The target is a cupin domain-containing protein from Vibrio parahaemolyticus.

Target sequence: MLNMDFSQRVVIETGSQNWVASPSQGVWRKPLEREAKESGHVTSVVKYEAGSRFSPHFHPYGEEIFVLSGEFRDELGIYPTHTWLRSPHMSEHFPFVEEETVIWVKTGHFRSEVEWKCETLRT

Starting nanobody binder, numbered sequentially along the chain: QVQLQESGGGLVQAGGSLRLSCAASGNTFGIGSMGWYRQAPGKEREFVAGILLTNTMYADSVKGRFTISRDNAKNTVYLQMNSLKPEDTAVYYCAAYDRRVNLAYWGQGTQVTVSS

Backbone model:
């Protein structure tokens, strides 16, 4: 558990945090929030070294990304600095970068009934 | 459009087993990840298990008891539920993500009731 008491104000200057290596080569993290369970709530700053790629994966409770620097890419598009994107429950993507890229990411947080809605087209 | 149809729900005694199936039909070419969620009365819907290619993920509450598998030729995902407990009682929903249209699809749900 890291910073999961939402009754408490948290302020972190991420410039002073050390990068922590991810299991994926070339990927580094600064943890901000972490619920200690599978598909739990996680917020991090993530750095991708130039040329990094992730294995395909999916997000049971969705994903929210803001690009802080560089250019984030996946099979669906190209997202330059200061792009915000949000993906639904069960979403998947195959991220990669050409240049060093830093993002803010939150996963595991879309849990209310409002967030479960999915509009199905009638045909 | 993609349609998801669950089957295999029912009433079972604690300690028993059930196998849920979810068949995807329609324009399924873009379907990638598939999985199961459940919702008990008065509770929020929660993730149970998911599969993308050979990668699987389970909620901690079901790990070691439930197994997800997929038949890609049939676009069908299965949930083998063993050692069932009364707290597993819920409506189980199939979900699938279509990456071509960036949409999640949901089934109508199948009731699982575990009696003590």
């Amino acid at each position: 558990m890291l910073n999961m008491d939402f009754s408490q104000r948290v302020v972190i200057e991420t410039g002073s945090q050390n990068w922590v290596a991810s299991p994926s080569q070339g990927v580094w993290r600064k943890p901000l929030e972490r619920e200690a369970k599978e598909s739990g709530h996680v917020t991090s700053v993530v750095k991708y070294e130039a040329g990094s790629r992730f294995s395909p994966h999916f997000h049971p409770y969705g994903e929210e990304i803001f690009v802080l620097s560089g250019e984030f890419r996946d099979e669906l598009g190209i997202y330059p600095t200061h792009t915000w994107l949000r993906s639904p429950h069960m979403s998947e993507h195959f991220p990669f970068v050409e240049e060093e890229t830093v993002i803010w990411v939150k996963t595991g947080h879309f849990r209310s009934e409002v967030e479960w809605k999915c509009e199905t087209l009638r045909t | 459009q993609v349609q998801l149809q669950e089957s295999g729900g029912g009433l079972v005694q604690a300690g028993g087993s059930l196998r849920l199936s979810c068949a995807a039909s329609g324009n399924t070419f873009g379907i990638g990840s598939m999985g199961w969620y459940r919702q008990a009365p008065g509770k929020e819907r929660e993730f149970v298990a998911g599969i993308l290619l050979t990668n699987t993920m389970y909620a901690d509450s079901v790990k070691g008891r439930f197994t997800i598998s997929r038949d890609n030729a049939k676009n069908t995902v299965y949930l083998q539920m063993n050692s069932l407990k009364p707290e597993d009682t819920a409506v189980y929903y199939c979900a699938a993500y279509d990456r071509r249209v960036n949409l999640a699809y949901w089934g109508q749900g199948t009731q699982v009731t575990v009696s003590s």

All structures and effects described here are computed predictions of the interface, not measurements.

## Mutant 1: M57L/V101T/A104T

In the starting binder, M57 of CDR2 rests against target E38, F58 and P60. In CDR3, V101 has no lasting contact, while A104 grazes target H89 and C118. The predicted effect is positive, and this mutant becomes the working design.

L57 keeps the same partners and T101 stays free, but T104 forms a hydrogen bond to the backbone of target H89. That bond is the likeliest source of the gain, although the three mutations are not tested separately.

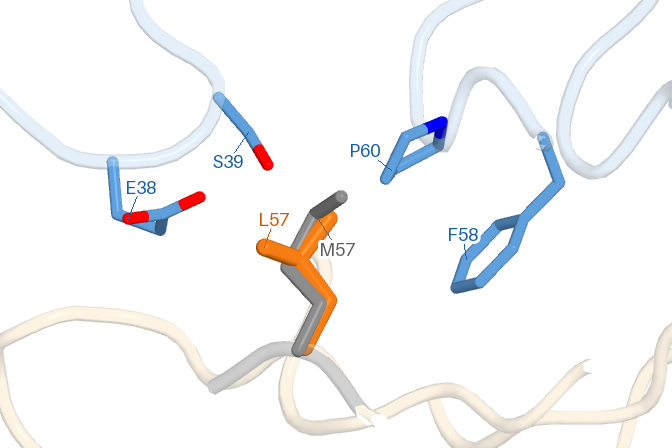
M57L beside target E38, F58 and P60, with the old side chain gray, the new one orange and target residues blue. Here and below, any dashes link polar atoms that lie close in one sampled model; the text goes by what most predictions agree on, which may be fewer bonds.

## Mutant 2: L52S/L57K/A95Y/T104V

Binder L52 lies against target P56, H57, F58 and E92, and binder L57 against target E38, F58 and P60. A95 brushes target M90, and T104 bonds to the target H89 backbone. The predicted effect is strongly negative, so the working design stands.

The mutant cannot be placed reliably on the target. Serine and lysine plausibly remove the hydrophobic cover that the two leucines give target F58, and valine lacks the hydroxyl of T104.

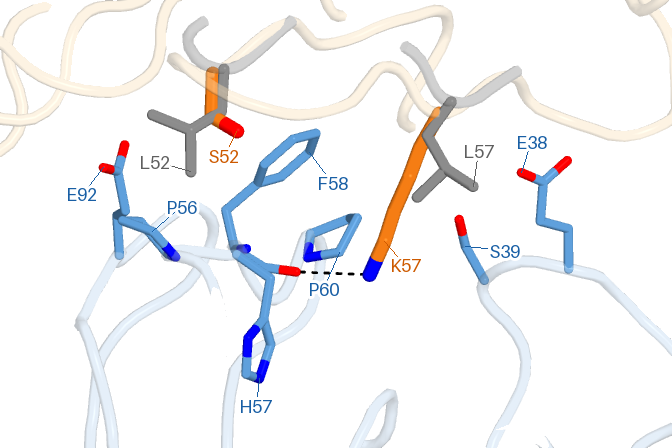
L52S/L57K with target E38, P56, F58, P60 and E92.

## Mutant 3: G50S/L53Y/A95Q/L103F

Three of these binder residues make only glancing contact: G50 with target F58 and M90, L53 with target P56, and A95 with target M90. Binder L103 has no stable partner. Together the mutations have a large negative predicted effect and are dropped.

No dependable complex emerges. Glycine and alanine may leave room for target M90 that larger, polar side chains take away.

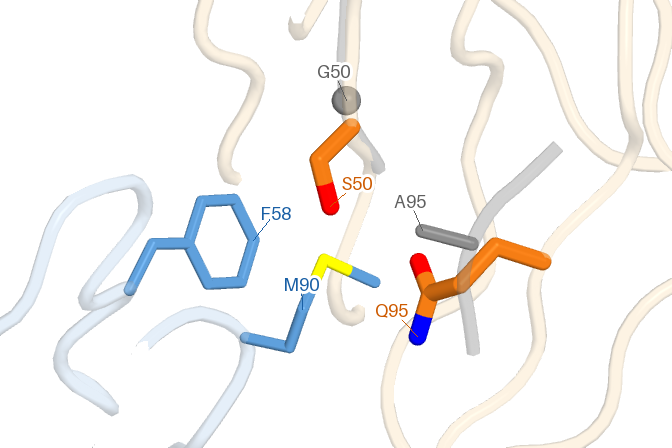
G50S/A95Q near target F58 and M90.

## Mutant 4: Y58H/R99H

Histidine replaces binder Y58, which skims target E38, and binder R99, which forms a salt bridge with target E92. The predicted effect is sharply negative, and neither mutation is kept.

The binding geometry becomes uncertain. Histidine is shorter than arginine and mostly neutral, so it probably suits the glutamate less well, though the loss of the tyrosine may also matter.

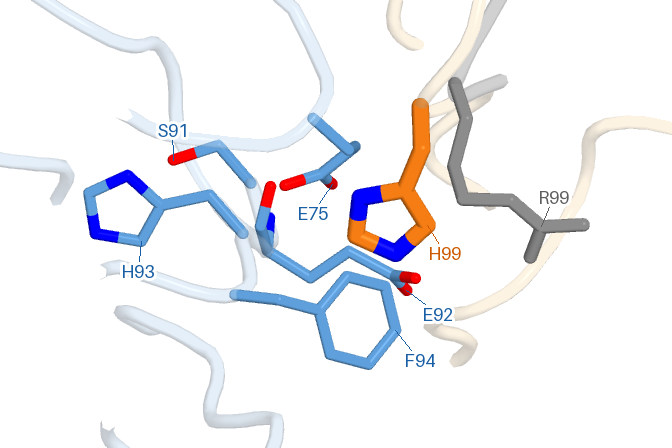
R99H laid onto the working design's pose, near target S91, E92 and H93.

## Mutant 5: G50I/L52F

Both mutations add hydrophobic bulk to CDR2, where G50 just reaches target F58 and M90, and L52 covers target P56, H57, F58 and E92. A strongly negative predicted effect leaves the working design unchanged.

There is no trustworthy structure to inspect, but crowding is a reasonable inference. Even a nonpolar patch accepts extra carbon only where there is space for it.

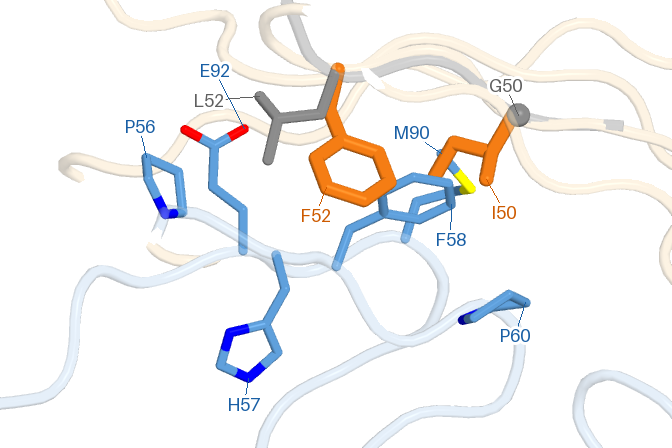
G50I/L52F overlaid on the working design's pose, with target P56, F58, M90 and E92.

## Mutant 6: G50F/I51F

Phenylalanines replace binder G50, close to target F58 and M90, and binder I51, in faint contact with target F58. The pair is discarded after a strongly negative predicted effect.

The binder finds no convincing position on the target. An aromatic ring where there was no side chain could hold the surfaces apart, or the two rings could distort the base of CDR2.

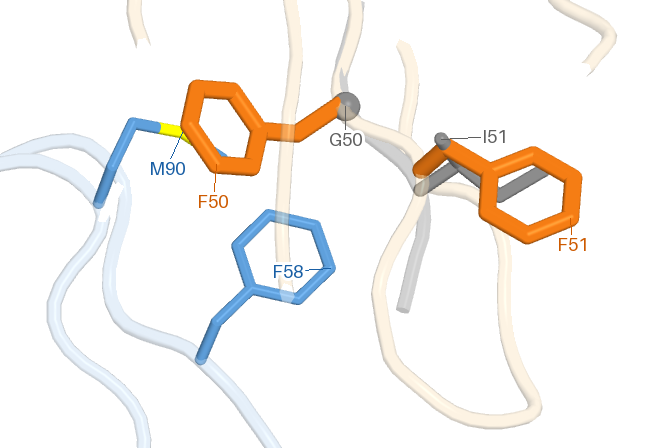
G50F/I51F superimposed on the working design's pose, beside target F58 and M90.

## Mutant 7: S33N/G50E/L52S

S33 in CDR1 sits against target F58, hydrogen bonds to the target M90 backbone, and uses its own backbone to bond to target E92. Binder G50 and L52 also border target F58. Here the predicted effect is negative by a wide margin, and nothing is carried forward.

The new contacts cannot be assigned. Putting a charge near target F58 and M90 while removing a leucine would be expected to suit these nonpolar side chains poorly.

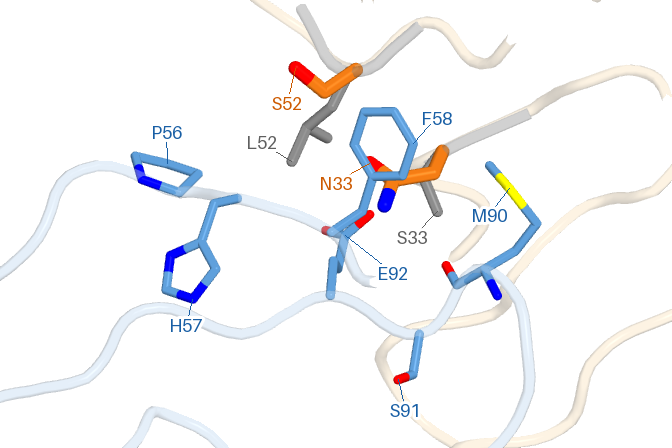
S33N/L52S laid onto the working design's pose, among target P56, F58, M90 and E92.

## Mutant 8: G32E/G35L/Y58I

The CDR1 glycines G32 and G35 lightly touch target E92 and M90, respectively, and binder Y58 grazes target E38. The mutations have a large negative predicted effect and are set aside.

No clear binding mode is found. Glutamate might repel target E92 and leucine might crowd target M90. Glycine also permits backbone shapes that other residues resist.

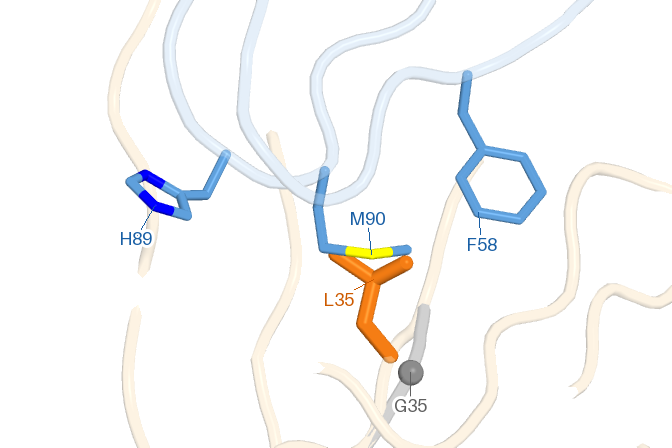
G35L overlaid on the working design's pose, near target F58, H89 and M90.

## Mutant 9: I51V/L52D/L57R/R99K

Binder L52 and L57 both press on target F58, which binder I51 only brushes, while R99 pairs with target E92. The predicted effect is strongly negative, and the working design is retained.

The modelled complex is too uncertain to read. I51V and R99K are conservative, so suspicion falls mainly on the charges replacing the leucines, which would be costly to bury against an aromatic ring.

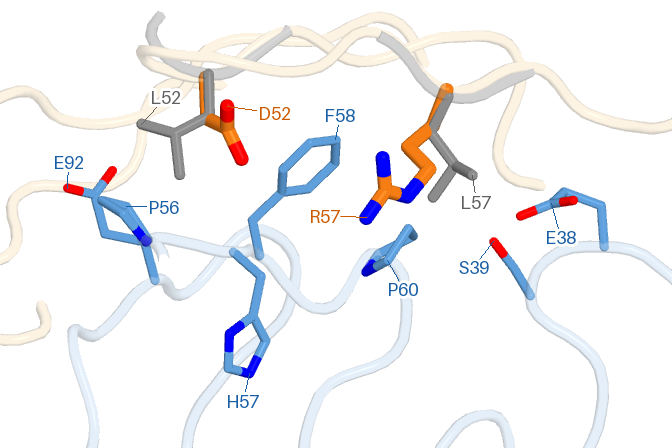
L52D/L57R set on the working design's pose, with target E38, P56, F58, P60 and E92.

## Mutant 10: F29S/S33T/R100K/T104V

Binder F29 and R100 have no persistent contacts. S33 engages target F58, M90 and E92, and T104 bonds to the target H89 backbone. The predicted effect is negative, and the mutant is not adopted.

T33 gains packing with target M90 and another hydrogen bond to target E92, but loses the bond to the target M90 backbone. V104 likewise trades its hydrogen bond for packing with target H89 and M90. Elsewhere, binder R45 gains a salt bridge to target E113, while binder R99 loses its own and binder F47 and Y97 lose some packing. The new contacts seem not to repay the losses, which include both of these bonds to the target backbone.

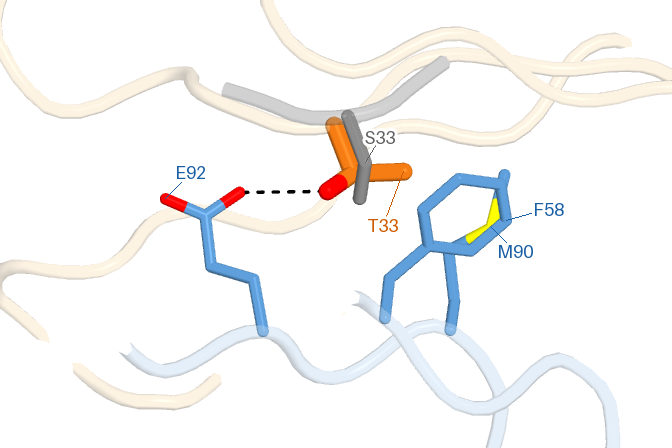
S33T with target F58, M90 and E92.

## Mutant 11: Y97F/T104A

Each mutation removes a hydroxyl from CDR3. Y97 spreads across target P88, M90, S91 and E92, and T104 holds the target H89 backbone. With a strongly negative predicted effect, both mutations are rejected.

The mutant has no well-defined placement. Because the starting design forms a modelled complex with A104, the tyrosine hydroxyl may be important, although its contacts do not show why.

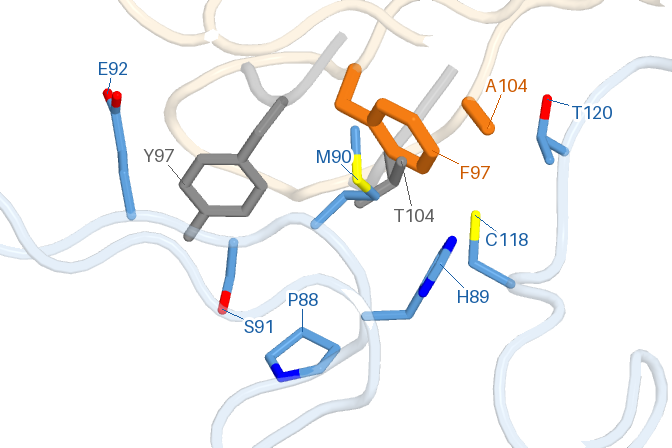
Y97F/T104A beside target P88, H89, M90, S91 and E92.

## Mutant 12: I51V/L103R

Binder I51 makes marginal contact with target F58, and L103 in CDR3 has no regular partner. The predicted effect is positive, so both mutations enter the working design.

V51 still skims target F58, and R103 now just reaches target E119 and T120. An arginine near a glutamate may add some attraction, and it should tolerate solvent better than leucine. Contacts this light do not fully explain the gain.

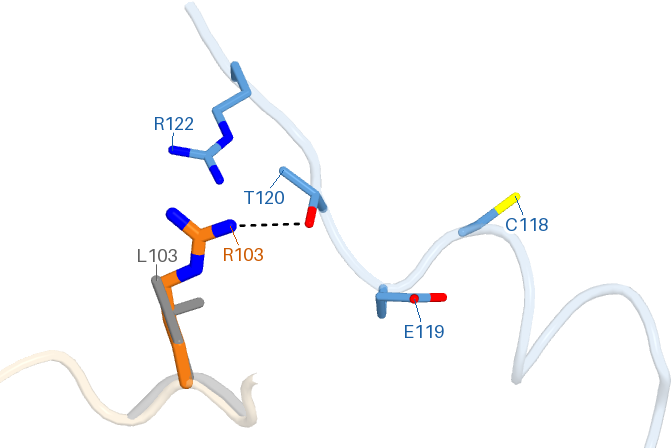
L103R near target C118, E119, T120 and R122.

## Mutant 13: S33T/L52F/L53D/R103S

Binder S33 and L52 share target F58 and E92 as partners. L53 now leans on target P56, and R103 lies at the edge of target E119 and T120. The combination has a large negative predicted effect and goes no further.

Its orientation on the target is unresolved. S33T and L52F have each appeared in an unfavorable mutant already, which hints that space around target F58 is limited, without isolating either.

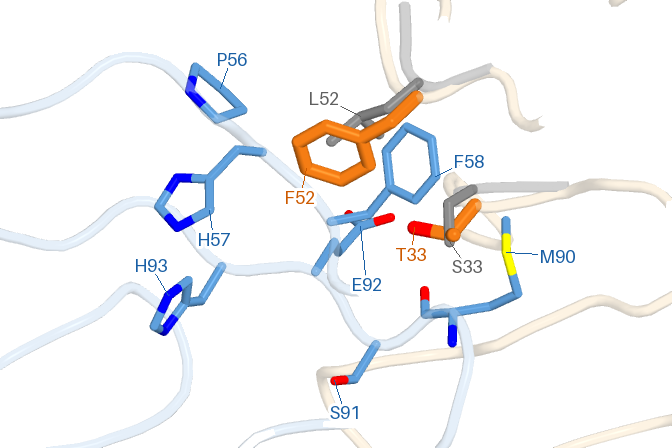
S33T/L52F laid onto the working design's pose, with target P56, F58, M90 and E92.

## Mutant 14: F29A/L52M/L53R/N55T

Binder F29 makes no consistent contact. In CDR2, L52 covers target P56, H57, F58 and E92, L53 rests on target P56, and N55 brushes target P56 and F58. A positive predicted effect brings all four mutations into the working design.

M52 keeps every partner of the leucine. R53 only grazes target P56, T55 only grazes target F58, and A29 remains free. Flexible, unbranched methionine may fit the patch more comfortably, but no new contact accounts for the improvement and no single mutation can be credited.

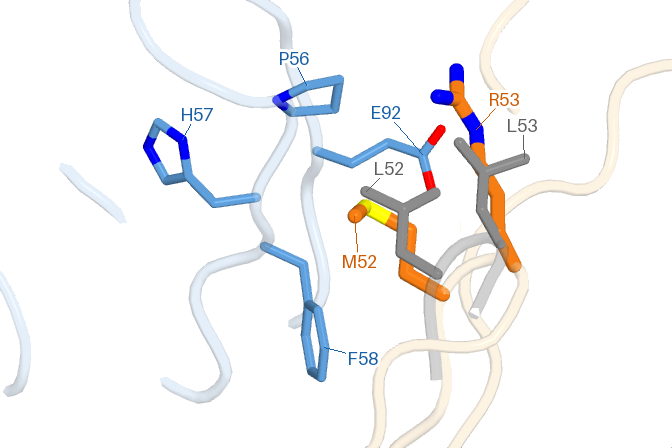
L52M/L53R against target P56, H57, F58 and E92.

## Mutant 15: G50K/R53K/R99L/R103K

Binder R99 now lies against target E92 without a salt bridge. The other contacts are slight: G50 with target F58 and M90, R53 with target P56, and R103 with target E119. The predicted effect is strongly negative, leaving the working design as it is.

No reliable arrangement is obtained. The arginine-to-lysine swaps preserve charge, so the likelier causes are a long, charged side chain at position 50 and a nonpolar one beside target E92.

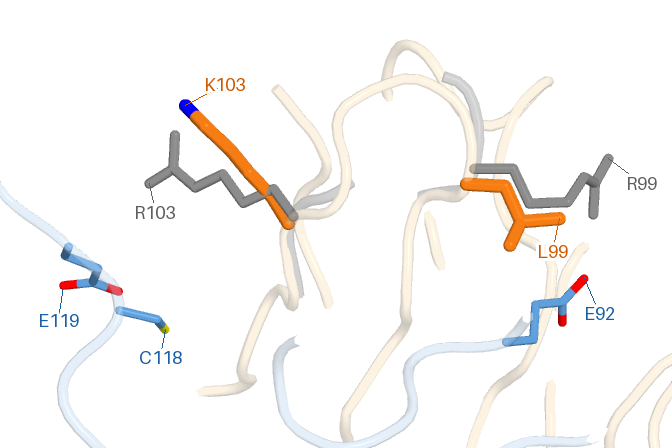
R99L/R103K overlaid on the working design's pose, near target E92, C118 and E119.

## Mutant 16: M52N/T104M

Binder M52 spans target P56, H57, F58 and E92. T104 touches target P88 as well as bonding to the target H89 backbone. Replacing both gives a large negative predicted effect, and the mutant is dropped.

N52 hydrogen bonds to target E92 but packs only with target F58. M104 meets target H89 and M90 without the hydrogen bond. Binder S33 also loses its bond to target E92, and binder W106 its contact with target H89. One new polar contact apparently cannot replace broad packing and the established bonds.

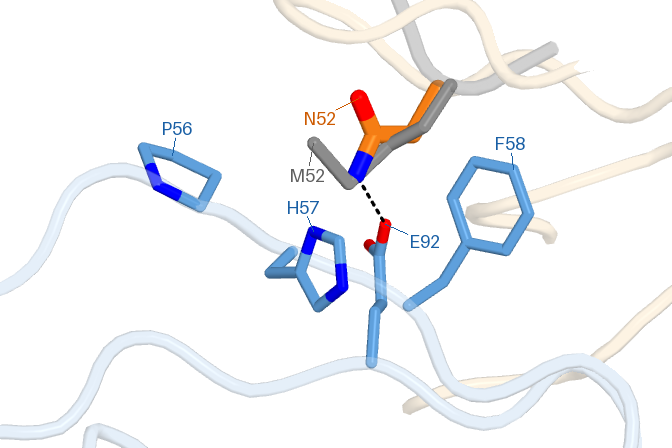
M52N with target P56, H57, F58 and E92.

## Mutant 17: L57Y/T104S

Binder L57 rests on target F58 and P60, while T104 engages target P88 and the H89 backbone. The predicted effect is heavily negative, so leucine and threonine stay.

Y57 keeps target F58 but loses target P60, whereas S104 still touches target P88 and hydrogen bonds to target H89. Binder S33 and Y37 gain contacts, but M52 loses target H57, and binder D60 and K63 lose their bonds to target E38. The larger ring may shift the binder enough to disturb these framework contacts, though a role for serine cannot be excluded.

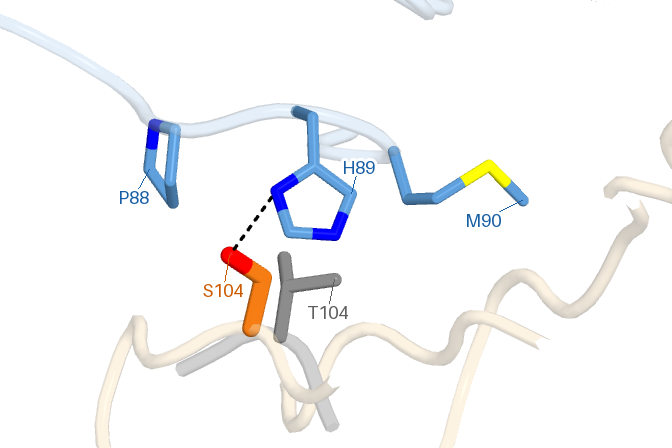
T104S beside target P88, H89 and M90.

## Mutant 18: A95T/Y97R

In CDR3, A95 lightly contacts target M90, and Y97 lies across target P88, M90, S91 and E92. The mutations produce a strongly negative predicted effect and are not retained.

The complex cannot be modelled with confidence. Arginine could in principle pair with target E92, but it probably substitutes poorly for a ring against proline and methionine. Branched T95 may add crowding.

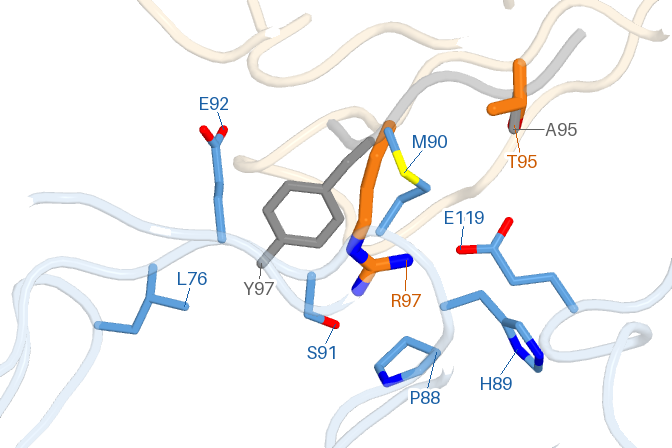
A95T/Y97R among target P88, H89, M90, S91 and E92.

## Mutant 19: Y58F/Y97K

Two binder tyrosines change: Y58, at the fringe of target E38, and Y97, which covers target P88 and M90 through E92. The predicted effect is large and negative, and both tyrosines remain.

No credible binding geometry results. Y58F removes only a hydroxyl, whereas Y97K removes a broad packing surface and seems the likelier cause. However, every mutant altering either tyrosine fares badly, so their roles cannot be separated.

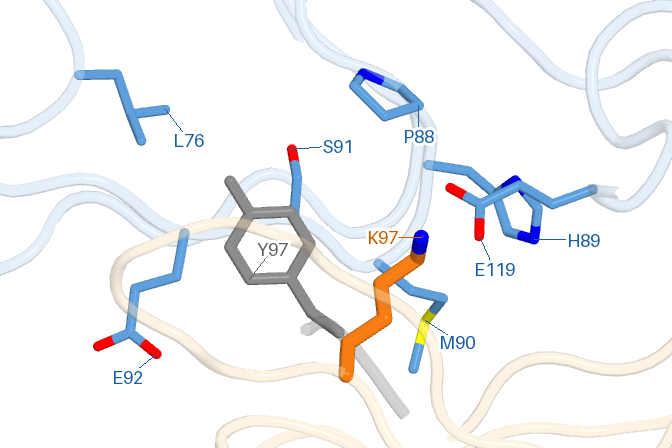
Y97K with target P88, M90, S91 and E92.

## The resulting design

Mutant 14 is the best design overall. It carries F29A/I51V/L52M/L53R/N55T/M57L/V101T/L103R/A104T, accumulated from mutants 1, 12 and 14. Relative to the start, the predicted effect is strongly positive, although confidence in the modelled interface is only moderate.

Final sequence: QVQLQESGGGLVQAGGSLRLSCAASGNTAGIGSMGWYRQAPGKEREFVAGVMRTTTLYADSVKGRFTISRDNAKNTVYLQMNSLKPEDTAVYYCAAYDRRTNRTYWGQGTQVTVSS

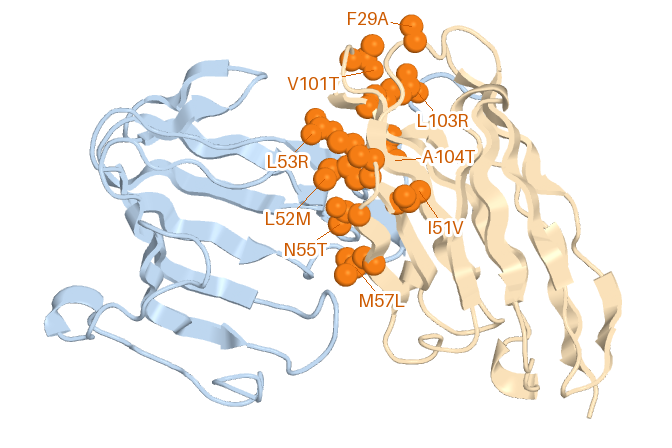
The whole final complex, with the target pale blue, the binder pale orange and side chains that differ from the start as orange spheres.

## What the predictions favor

The predictions favor a binder that covers the nonpolar surface around target P56, F58, P60 and M90 with closely fitting side chains. On the binder, that means methionine or leucine at 52 and 57, tyrosine at 97, and little bulk at G35, G50 and A95. Small hydroxyl residues complete the fit, with S33 bonding to the backbone of target M90 and T104 to that of target H89. The best design also places R99 by target E92 and R103 near target E119, while the peripheral positions 29, 53, 55 and 101 accept change.

The binder framework, which is never mutated, carries much of the remaining interface. Y37 and F47 meet target P60 and M90, R45 and W106 meet target W116, and D60 and K63 hold target E38.

Because the mutations always come in groups, preferences at single positions are inferences. Within that limit, the predictions disfavor any side chain at binder position 50, polar, charged or aromatic replacements at 52 and 57, the loss of binder Y58, Y97 or R99, and trading the hydrogen bonds to the target backbone at 33 and 104 for extra packing.